A phenylalanine on a helix, with an aspartate and a glutamate a little further along, is the landmark of this site on the DUF6318 domain-containing protein from Oryzihumus leptocrescens.

Target sequence: MPAAARAHTPAGAEAFARYFFAQFNASLQQAKPDLLGGLASDACKSCQAFIDTAVEYRTNGQHYSGEPFTVATVGAIDQQGNDETRVLVSGVQHPGAVVDASGKIVQQTKYQKGQFSVHLKWINGAWVAEELKVVK

Starting minibinder, 70 residues: MEITIYSKNPRKRRRLRRRIRRYLRENGIDERDVKSATVKVYDDDEDLEVLRIKTNDGTEYKNPFFFFFD

This is the structural model for those sequences.
């Protein structure tokens, strides 16, 4: 984890949100759910959906070819004291594929723009994703 | 094609049925070749919806991270 993402500041929360999506991408590219498991609380249903996907890839010998979600912008948009920050993350899902162990394409995805509102809490000296909401 | 949508909200179920058909058209998938289309809704208020398409020939299409509606 980058040192910037460990800062107890709004800029640290922004850096953590970027790191979170980098780890999400890596978890699907490598089929390693554990890359996300320490970054989210049990209350984050969307985070669990992401983890479940990486678990499925691991179980089936699959992985994502390419970058699942490219972050374009990150900005803190709301704070409640020092320990809670809401961050808006905008980015792009590129056309891509899920491939099996032999390199056969088993799933394809299309281009989409996306925005997430990420609720971050400072717990035990670290940022943790508490809620991740798709923004329409 | 059998459609299963895990949501208690009837407006969301109708919207997702339309979105499934649009997804098929956008990806050039004839719905007569589709065995099942399943949508899991991880939060009815958050619109985090995961689509899985299984075709009669065994191909699967999945958009497991998010579903963005215009």

Every structure and binding outcome here is computed; none is measured. Each step makes several swaps in the best design so far, initially the starting binder, which has no reliable placement on the target.

Does swapping binder Glu46 to Arg and Phe66 to Leu leave affinity intact?

Prediction: Yes, affinity is about the same. The binder now settles into place, with Arg46 against target Lys133 and its backbone hydrogen bonded to that of target Val134. Leu66 finds no lasting partner. These contacts bring no clear gain, so the starting design stays.

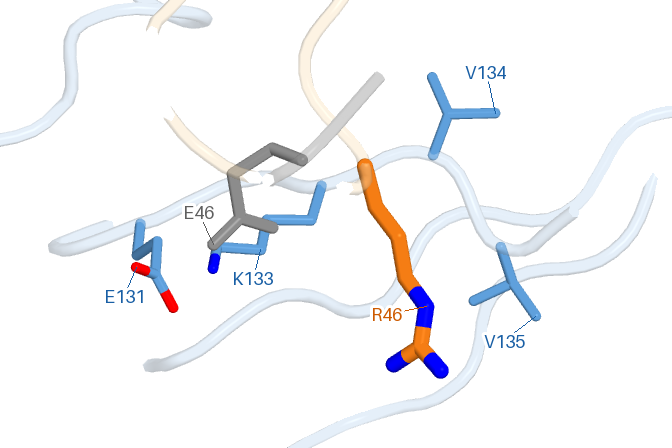
Glu46 to Arg near target Lys133 and Val134, with the old side chain gray, the new one orange and target residues blue. These views use one predicted model apiece and draw its polar contacts as dashes; the text counts only contacts that most of the models share.

Does swapping Asp45 to Gln, Lys62 to Gln and Pro64 to Asn reduce binding to the target?

Prediction: Yes, it reduces it. The binder gives up two charges and a rigid proline in its fourth strand. Neither version docks convincingly, so contacts cannot explain the drop.

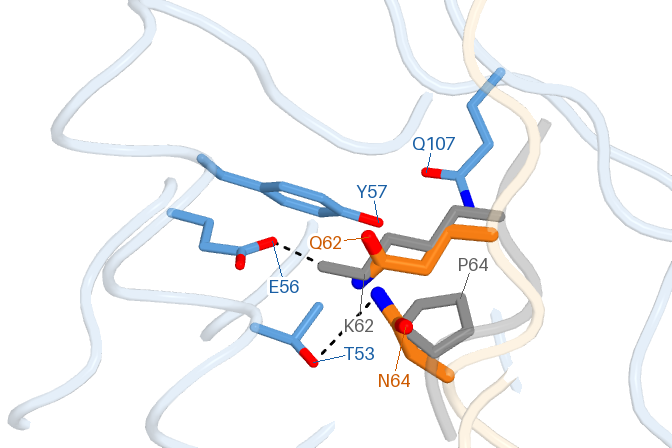
Lys62 to Gln and Pro64 to Asn, with target Thr53, Glu56, Tyr57 and Gln107.

Suppose you could order the variant with Glu46 to Arg, Lys62 to Glu and Phe66 to Asn. Does it bind better or worse than the best design so far?

Prediction: Worse; binding drops. Its placement is uncertain, so Arg46 does not guarantee the docking seen in the first step.

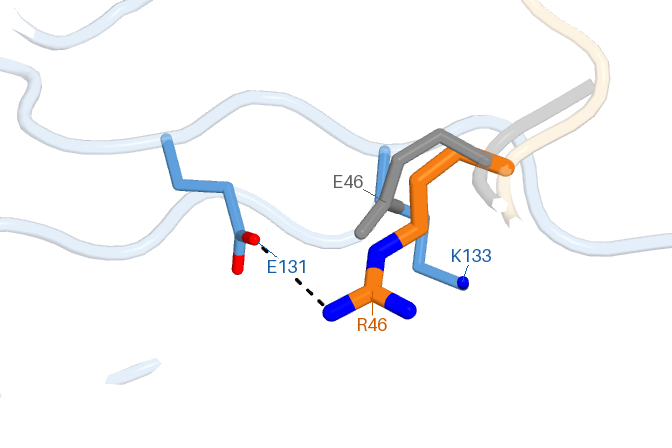
Glu46 to Arg, with target Glu131 and Lys133.

What does swapping Tyr42 to Ala, Leu48 to Ser and Phe66 to Gln do to affinity?

Prediction: It lowers it. Three binder loop positions lose hydrophobic bulk, which may leave less surface to bury, though there is no dependable complex to check this against.

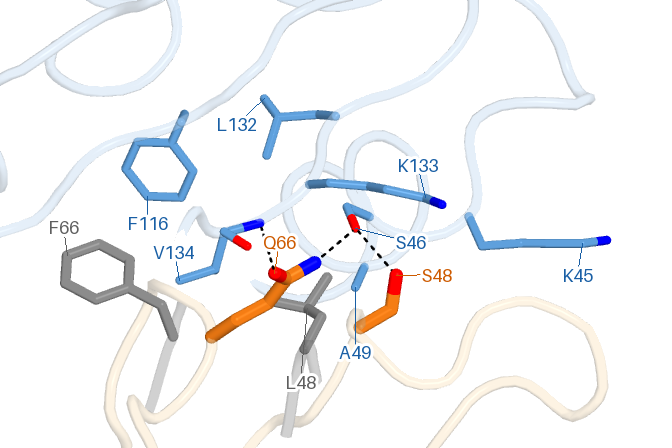
Phe66 to Gln and Leu48 to Ser, with target Ser46, Ala49, Phe116 and Val134.

What happens when the binder carries Lys62 to Ser and Phe66 to Ile?

Prediction: Binding probably stays level. This variant does dock: Ser62 forms a backbone hydrogen bond with target Gln108, and the nonpolar Ile66 rests against target Phe69, Gln112 and Phe116. Even so, the starting design remains the best so far.

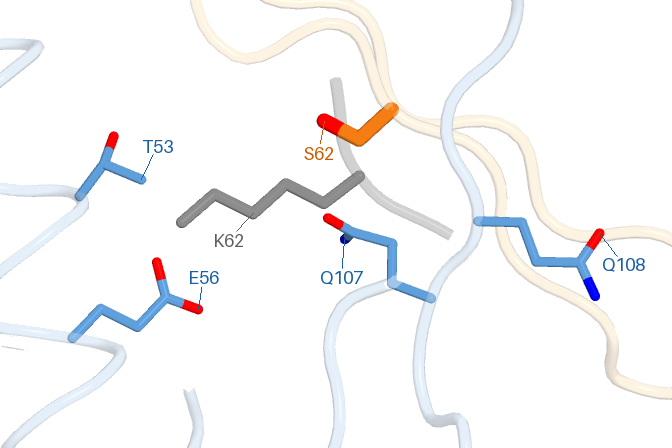
Lys62 to Ser, with target Thr53, Glu56, Gln107 and Gln108.

Should the variant with Arg19 to Glu, Glu46 to Arg and Phe66 to Val be considered a downgrade?

Prediction: No, essentially a lateral move. Two charge reversals and a smaller hydrophobic side chain leave the binder's position unresolved, with no contacts to interpret.

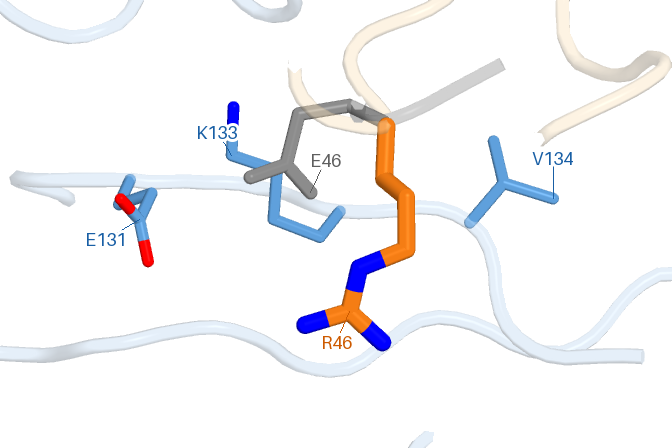
Glu46 to Arg, with target Glu131, Lys133 and Val134.

Does swapping Leu48 to Ile and Glu60 to Ala leave affinity intact?

Prediction: Yes, affinity is intact. One swap reshapes a loop side chain and the other removes an acid from the fourth strand. The binder still has no clear seat, and neither swap is kept.

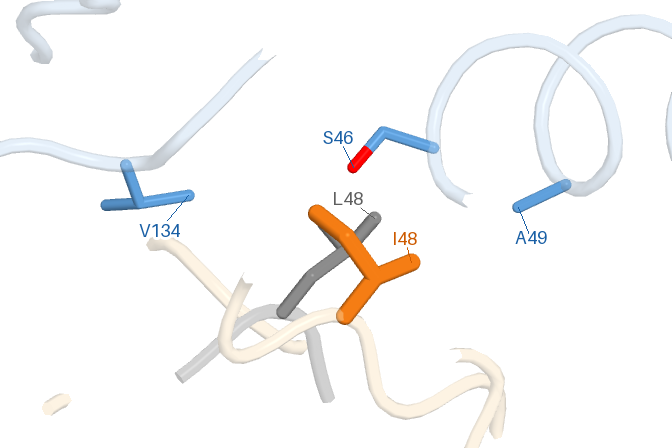
Leu48 to Ile, with target Ser46, Ala49 and Val134.

Does swapping Lys62 to Ala, Asn63 to Glu and Phe69 to Ile reduce binding?

Prediction: Yes, it reduces it. The swaps fall in the binder's fourth strand and tail, but without a trustworthy complex the cause stays open.

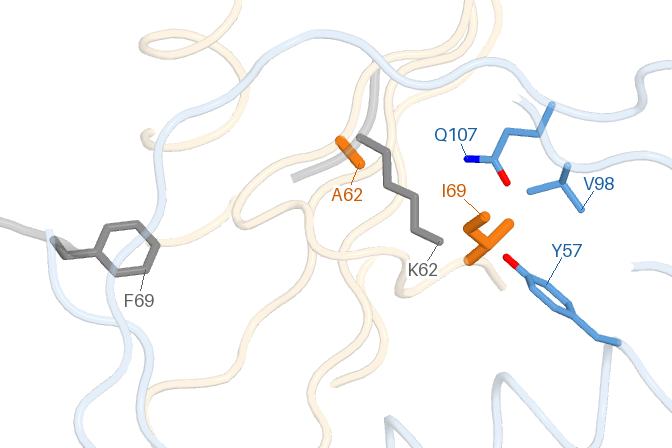
Lys62 to Ala and Phe69 to Ile near target Tyr57, Val98 and Gln107, with the old binder laid onto the new pose.

If you order the variant with Glu49 to Met and Glu60 to Val, should you expect better or worse binding?

Prediction: Better; binding improves. The previously unplaced binder now docks. Val60, in the fourth strand, lies against target Glu56 and Asn60 and makes a backbone hydrogen bond to target Gln62. Met49, in the third strand, has no consistent contact. Removing an acid near target Glu56 may ease repulsion, but the earlier Ala60 variant shows no gain, so valine's bulk or the Met49 swap may matter too. Both swaps are carried forward.

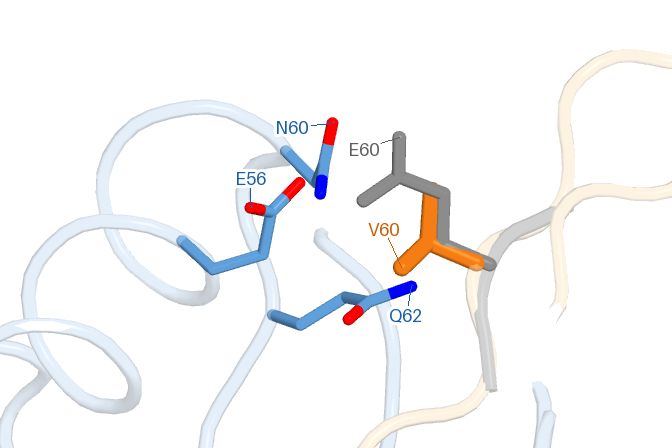
Glu60 to Val near target Glu56, Asn60 and Gln62, with the old binder laid onto the new pose.

What does swapping Lys40 to Trp, Lys62 to Glu and Phe65 to Tyr do to affinity?

Prediction: It lowers it. Beforehand, binder Lys40 has no firm contact, Lys62 lies along target Thr53 and Glu56, and Phe65 nestles among target Phe24, Pro68, Phe69 and Gln93. Afterward, the docking is unreliable. An acid beside target Glu56, or a hydroxyl in that largely nonpolar patch, could be responsible.

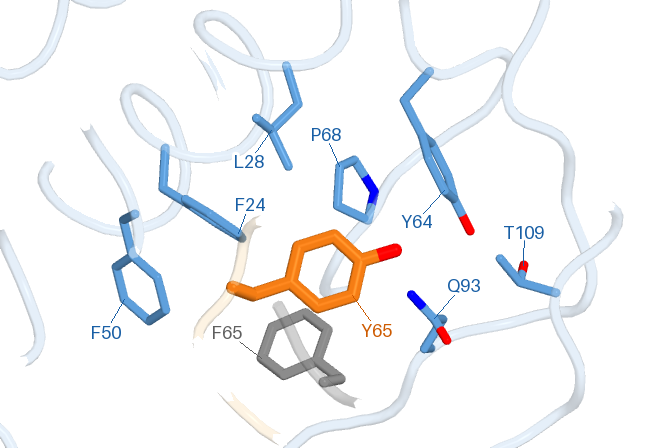
Phe65 to Tyr near target Phe24, Phe50, Pro68 and Gln93, with the variant laid onto the earlier design's pose.

What happens when the binder carries Tyr42 to Trp and Val50 to Tyr?

Prediction: Binding probably deteriorates. Binder Tyr42 touches target Lys45 and Ala49 and hydrogen bonds to target Asp52, while binder Val50 only grazes that alanine. With both enlarged, the binder no longer settles, perhaps because the added bulk crowds the target helix.

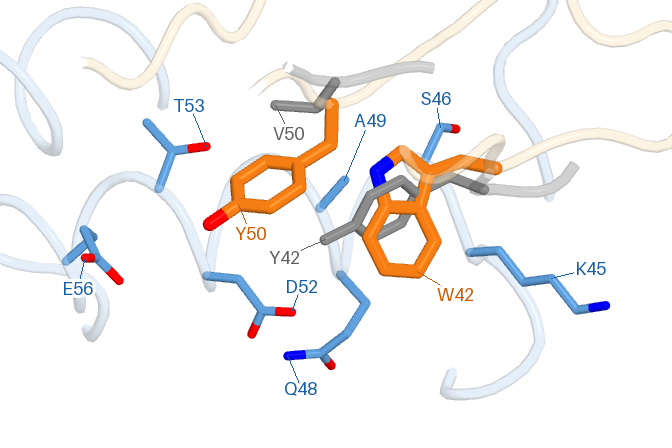
Tyr42 to Trp and Val50 to Tyr, with target Lys45, Ala49, Asp52 and Thr53.

Is the variant with Asp44 to Tyr, Asp47 to Gln and Pro64 to Asn a downgrade from the best design so far?

Prediction: Yes, a downgrade. Binder Asp44 only brushes target Lys45, but Asp47 forms a salt bridge with target Lys136, and Pro64 sits against target Thr53. The variant has no dependable placement, and losing either the charge pair or proline's rigidity might explain that.

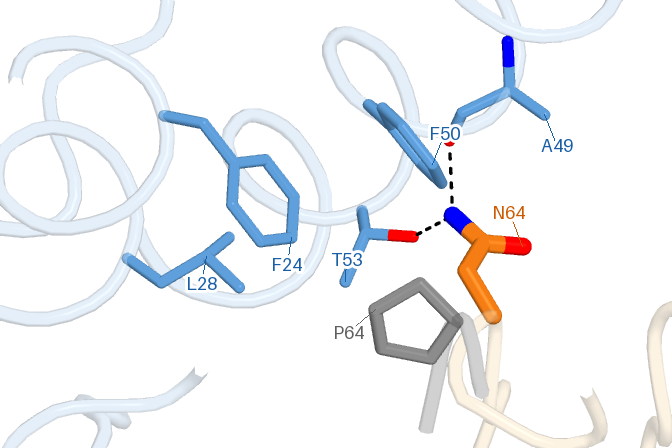
Pro64 to Asn, with target Phe24, Phe50 and Thr53.

Does swapping Arg52 to Met and Pro64 to Met leave affinity intact?

Prediction: No, affinity drops. Methionine cannot reproduce the salt bridge from binder Arg52, in the third strand, to target Glu56, nor the compact proline ring against target Thr53. The docking becomes uncertain, and either swap could be the cause.

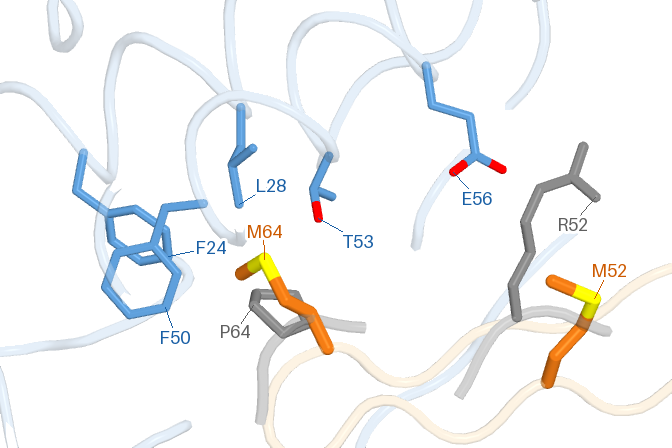
Pro64 to Met and Arg52 to Met, with target Phe24, Phe50, Thr53 and Glu56.

Does swapping Arg52 to Ser, Val60 to Tyr and Lys62 to Phe reduce binding?

Prediction: No, binding holds. Binder Ser52 loses the bridge to target Glu56, and bridges to target Lys133 and Lys136 also go. However, Tyr60 keeps contact with target Asn60 and Gln62, and Phe62 covers target Thr53 and Glu56 as the lysine does. Aromatic packing may offset the losses, and Arg52 appears dispensable in this combination. The swaps are not kept.

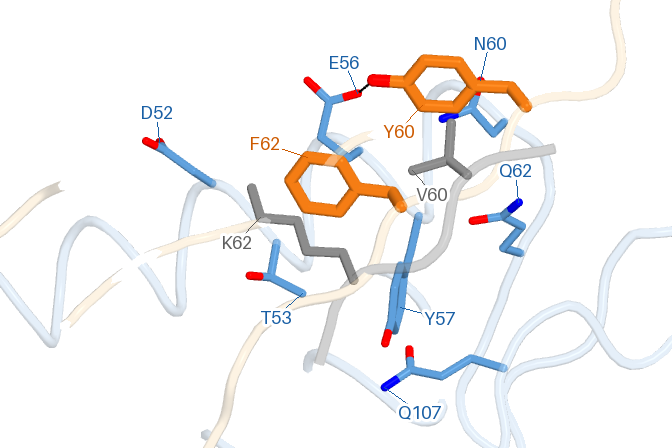
Lys62 to Phe and Val60 to Tyr, with target Thr53, Glu56, Asn60 and Gln62.

Say you are weighing an order for the variant with Tyr42 to Trp and Leu48 to Phe. Does it bind better or worse?

Prediction: Better; binding improves. Binder Leu48 touches target Ser46 and Val134, and the broader Phe48 also reaches target Ala49 and Phe50. Trp42 gives up the hydrogen bond to target Asp52 but spreads across target Lys45, Gln48, Ala49 and Asp52. Elsewhere, binder Lys62 gains salt bridges to target Asp52 and Glu56. Fuller filling of a hydrophobic patch is a plausible reason, though neither swap is tested alone. Both are kept, and this tolerance of Trp42 casts suspicion on Tyr50 in the earlier pairing.

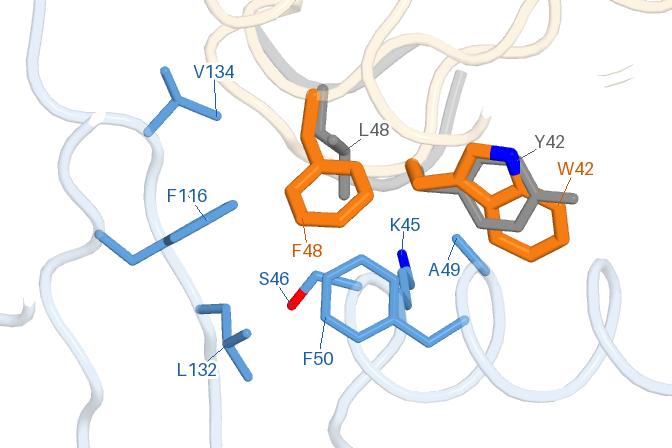
Tyr42 to Trp and Leu48 to Phe, with target Lys45, Ala49, Phe50 and Val134.

What does swapping Pro64 to Leu and Phe65 to Pro do to affinity?

Prediction: It lowers it sharply. Binder Phe65 contacts target Phe24, Phe50, Pro68, Phe69, Gln93 and Phe116, whereas Pro65 reaches only target Ala49 and Phe50. Leu64 leaves target Thr53 for Pro68 and Gln93. The whole binder shifts: Trp42 loses target Lys45 and Gln48, and Arg52 loses its salt bridge. Moving the proline probably redirects the backbone while removing a well-nested ring.

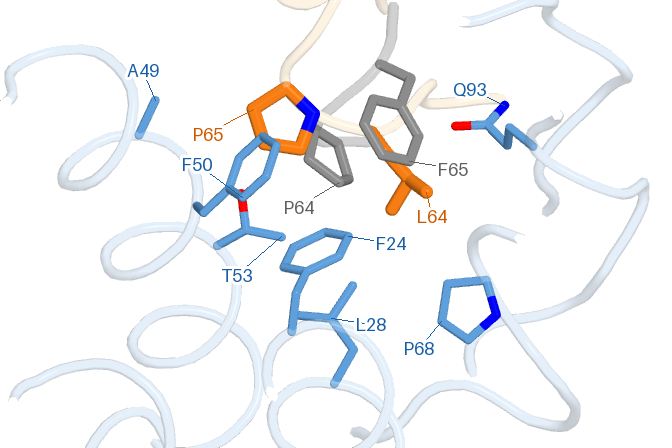
Phe65 to Pro and Pro64 to Leu, with target Phe24, Phe50, Thr53 and Gln93.

What happens when the binder carries Trp42 to Tyr, Asp44 to Glu and Lys62 to Val?

Prediction: Binding probably improves. Tyr42 restores the hydrogen bond to target Asp52, while binder position 44 has no stable contact either way. Val62 stays against target Thr53 and Glu56 without lysine's salt bridges, and its branched shape may suit the strand. Binder Phe48 also trades target Ala49 for Phe116 and Lys133. The credit cannot be divided, and all three swaps are kept.

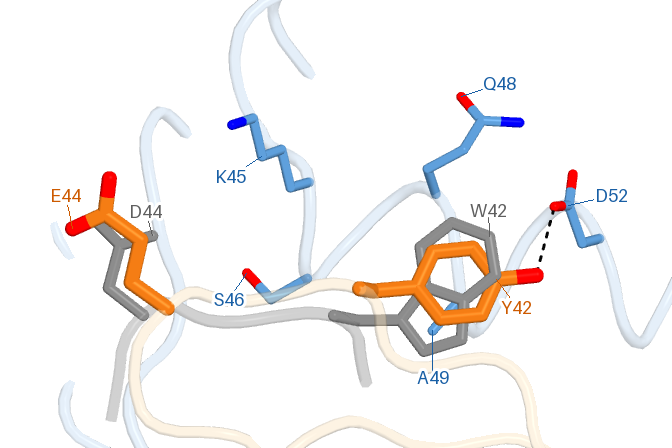
Trp42 to Tyr and Asp44 to Glu, with target Lys45, Gln48, Ala49 and Asp52.

Should the variant with Tyr23 to Trp, Asp30 to Ser and Thr59 to Arg count as a downgrade?

Prediction: No, an upgrade. In the binder's helix, Tyr23 hydrogen bonds to target Gln107, whereas Trp23 leans against that residue. The wider ring may cover it better, but binder positions 30 and 59, without lasting contacts before or after, could act through folding or overall charge. All three swaps are kept.

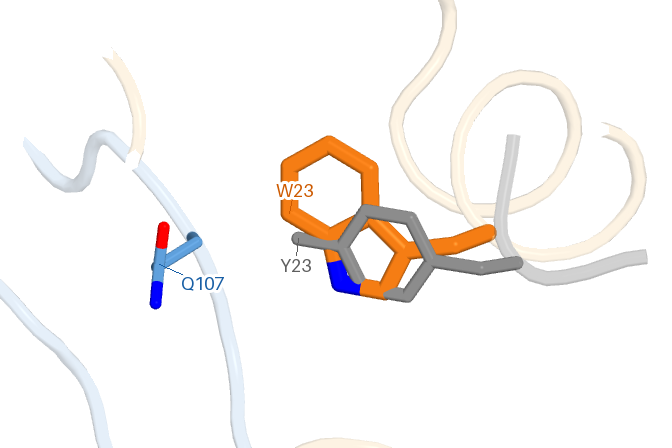
Tyr23 to Trp, with target Gln107.

This last variant is the best overall, with a confidently modelled interface and far better predicted binding than the start. It carries Tyr23 to Trp, Asp30 to Ser, Asp44 to Glu, Leu48 to Phe, Glu49 to Met, Thr59 to Arg, Glu60 to Val and Lys62 to Val.

Final sequence: MEITIYSKNPRKRRRLRRRIRRWLRENGISERDVKSATVKVYDEDEDFMVLRIKTNDGRVYVNPFFFFFD

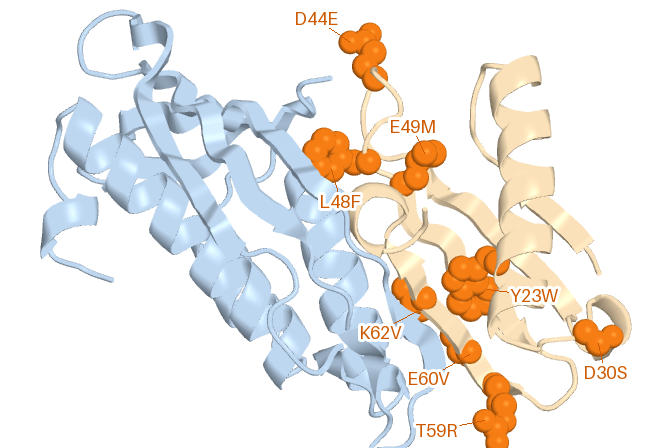
The whole final complex, with the target pale blue, the binder pale orange and side chains that differ from the start as orange spheres.

The predictions favor a binder with an aromatic ring at position 48, set among target Phe50, Phe116, Leu132 and Val134, and a tyrosine at 42 that can hydrogen bond to target Asp52. Along the binder's fourth strand they favor compact nonpolar residues, Val60, Val62 and Pro64, against target Asn60, Glu56 and Thr53. Further rings extend the interface: binder Trp23, Tyr61, Phe67 and Phe68 meet target Gln107, Val106, Phe116 and Gln93, respectively.

Complementary charges surround this packing. Binder Lys40 and Arg52 pair with target Asp52 and Glu56, and binder Glu26, Asp45 and Asp47 with target Lys110, Lys133 and Lys136, though some of these bridges appear replaceable.

Because the swaps come in groups, the cautions are inferences. In the binder, the predictions favor avoiding an acid at 62, a bulky ring at 50, small side chains at 42 and 48, and any disturbance of Pro64 and Phe65, although Phe65 is not among the final contacts. Every variant that replaces either of those two is predicted to bind worse.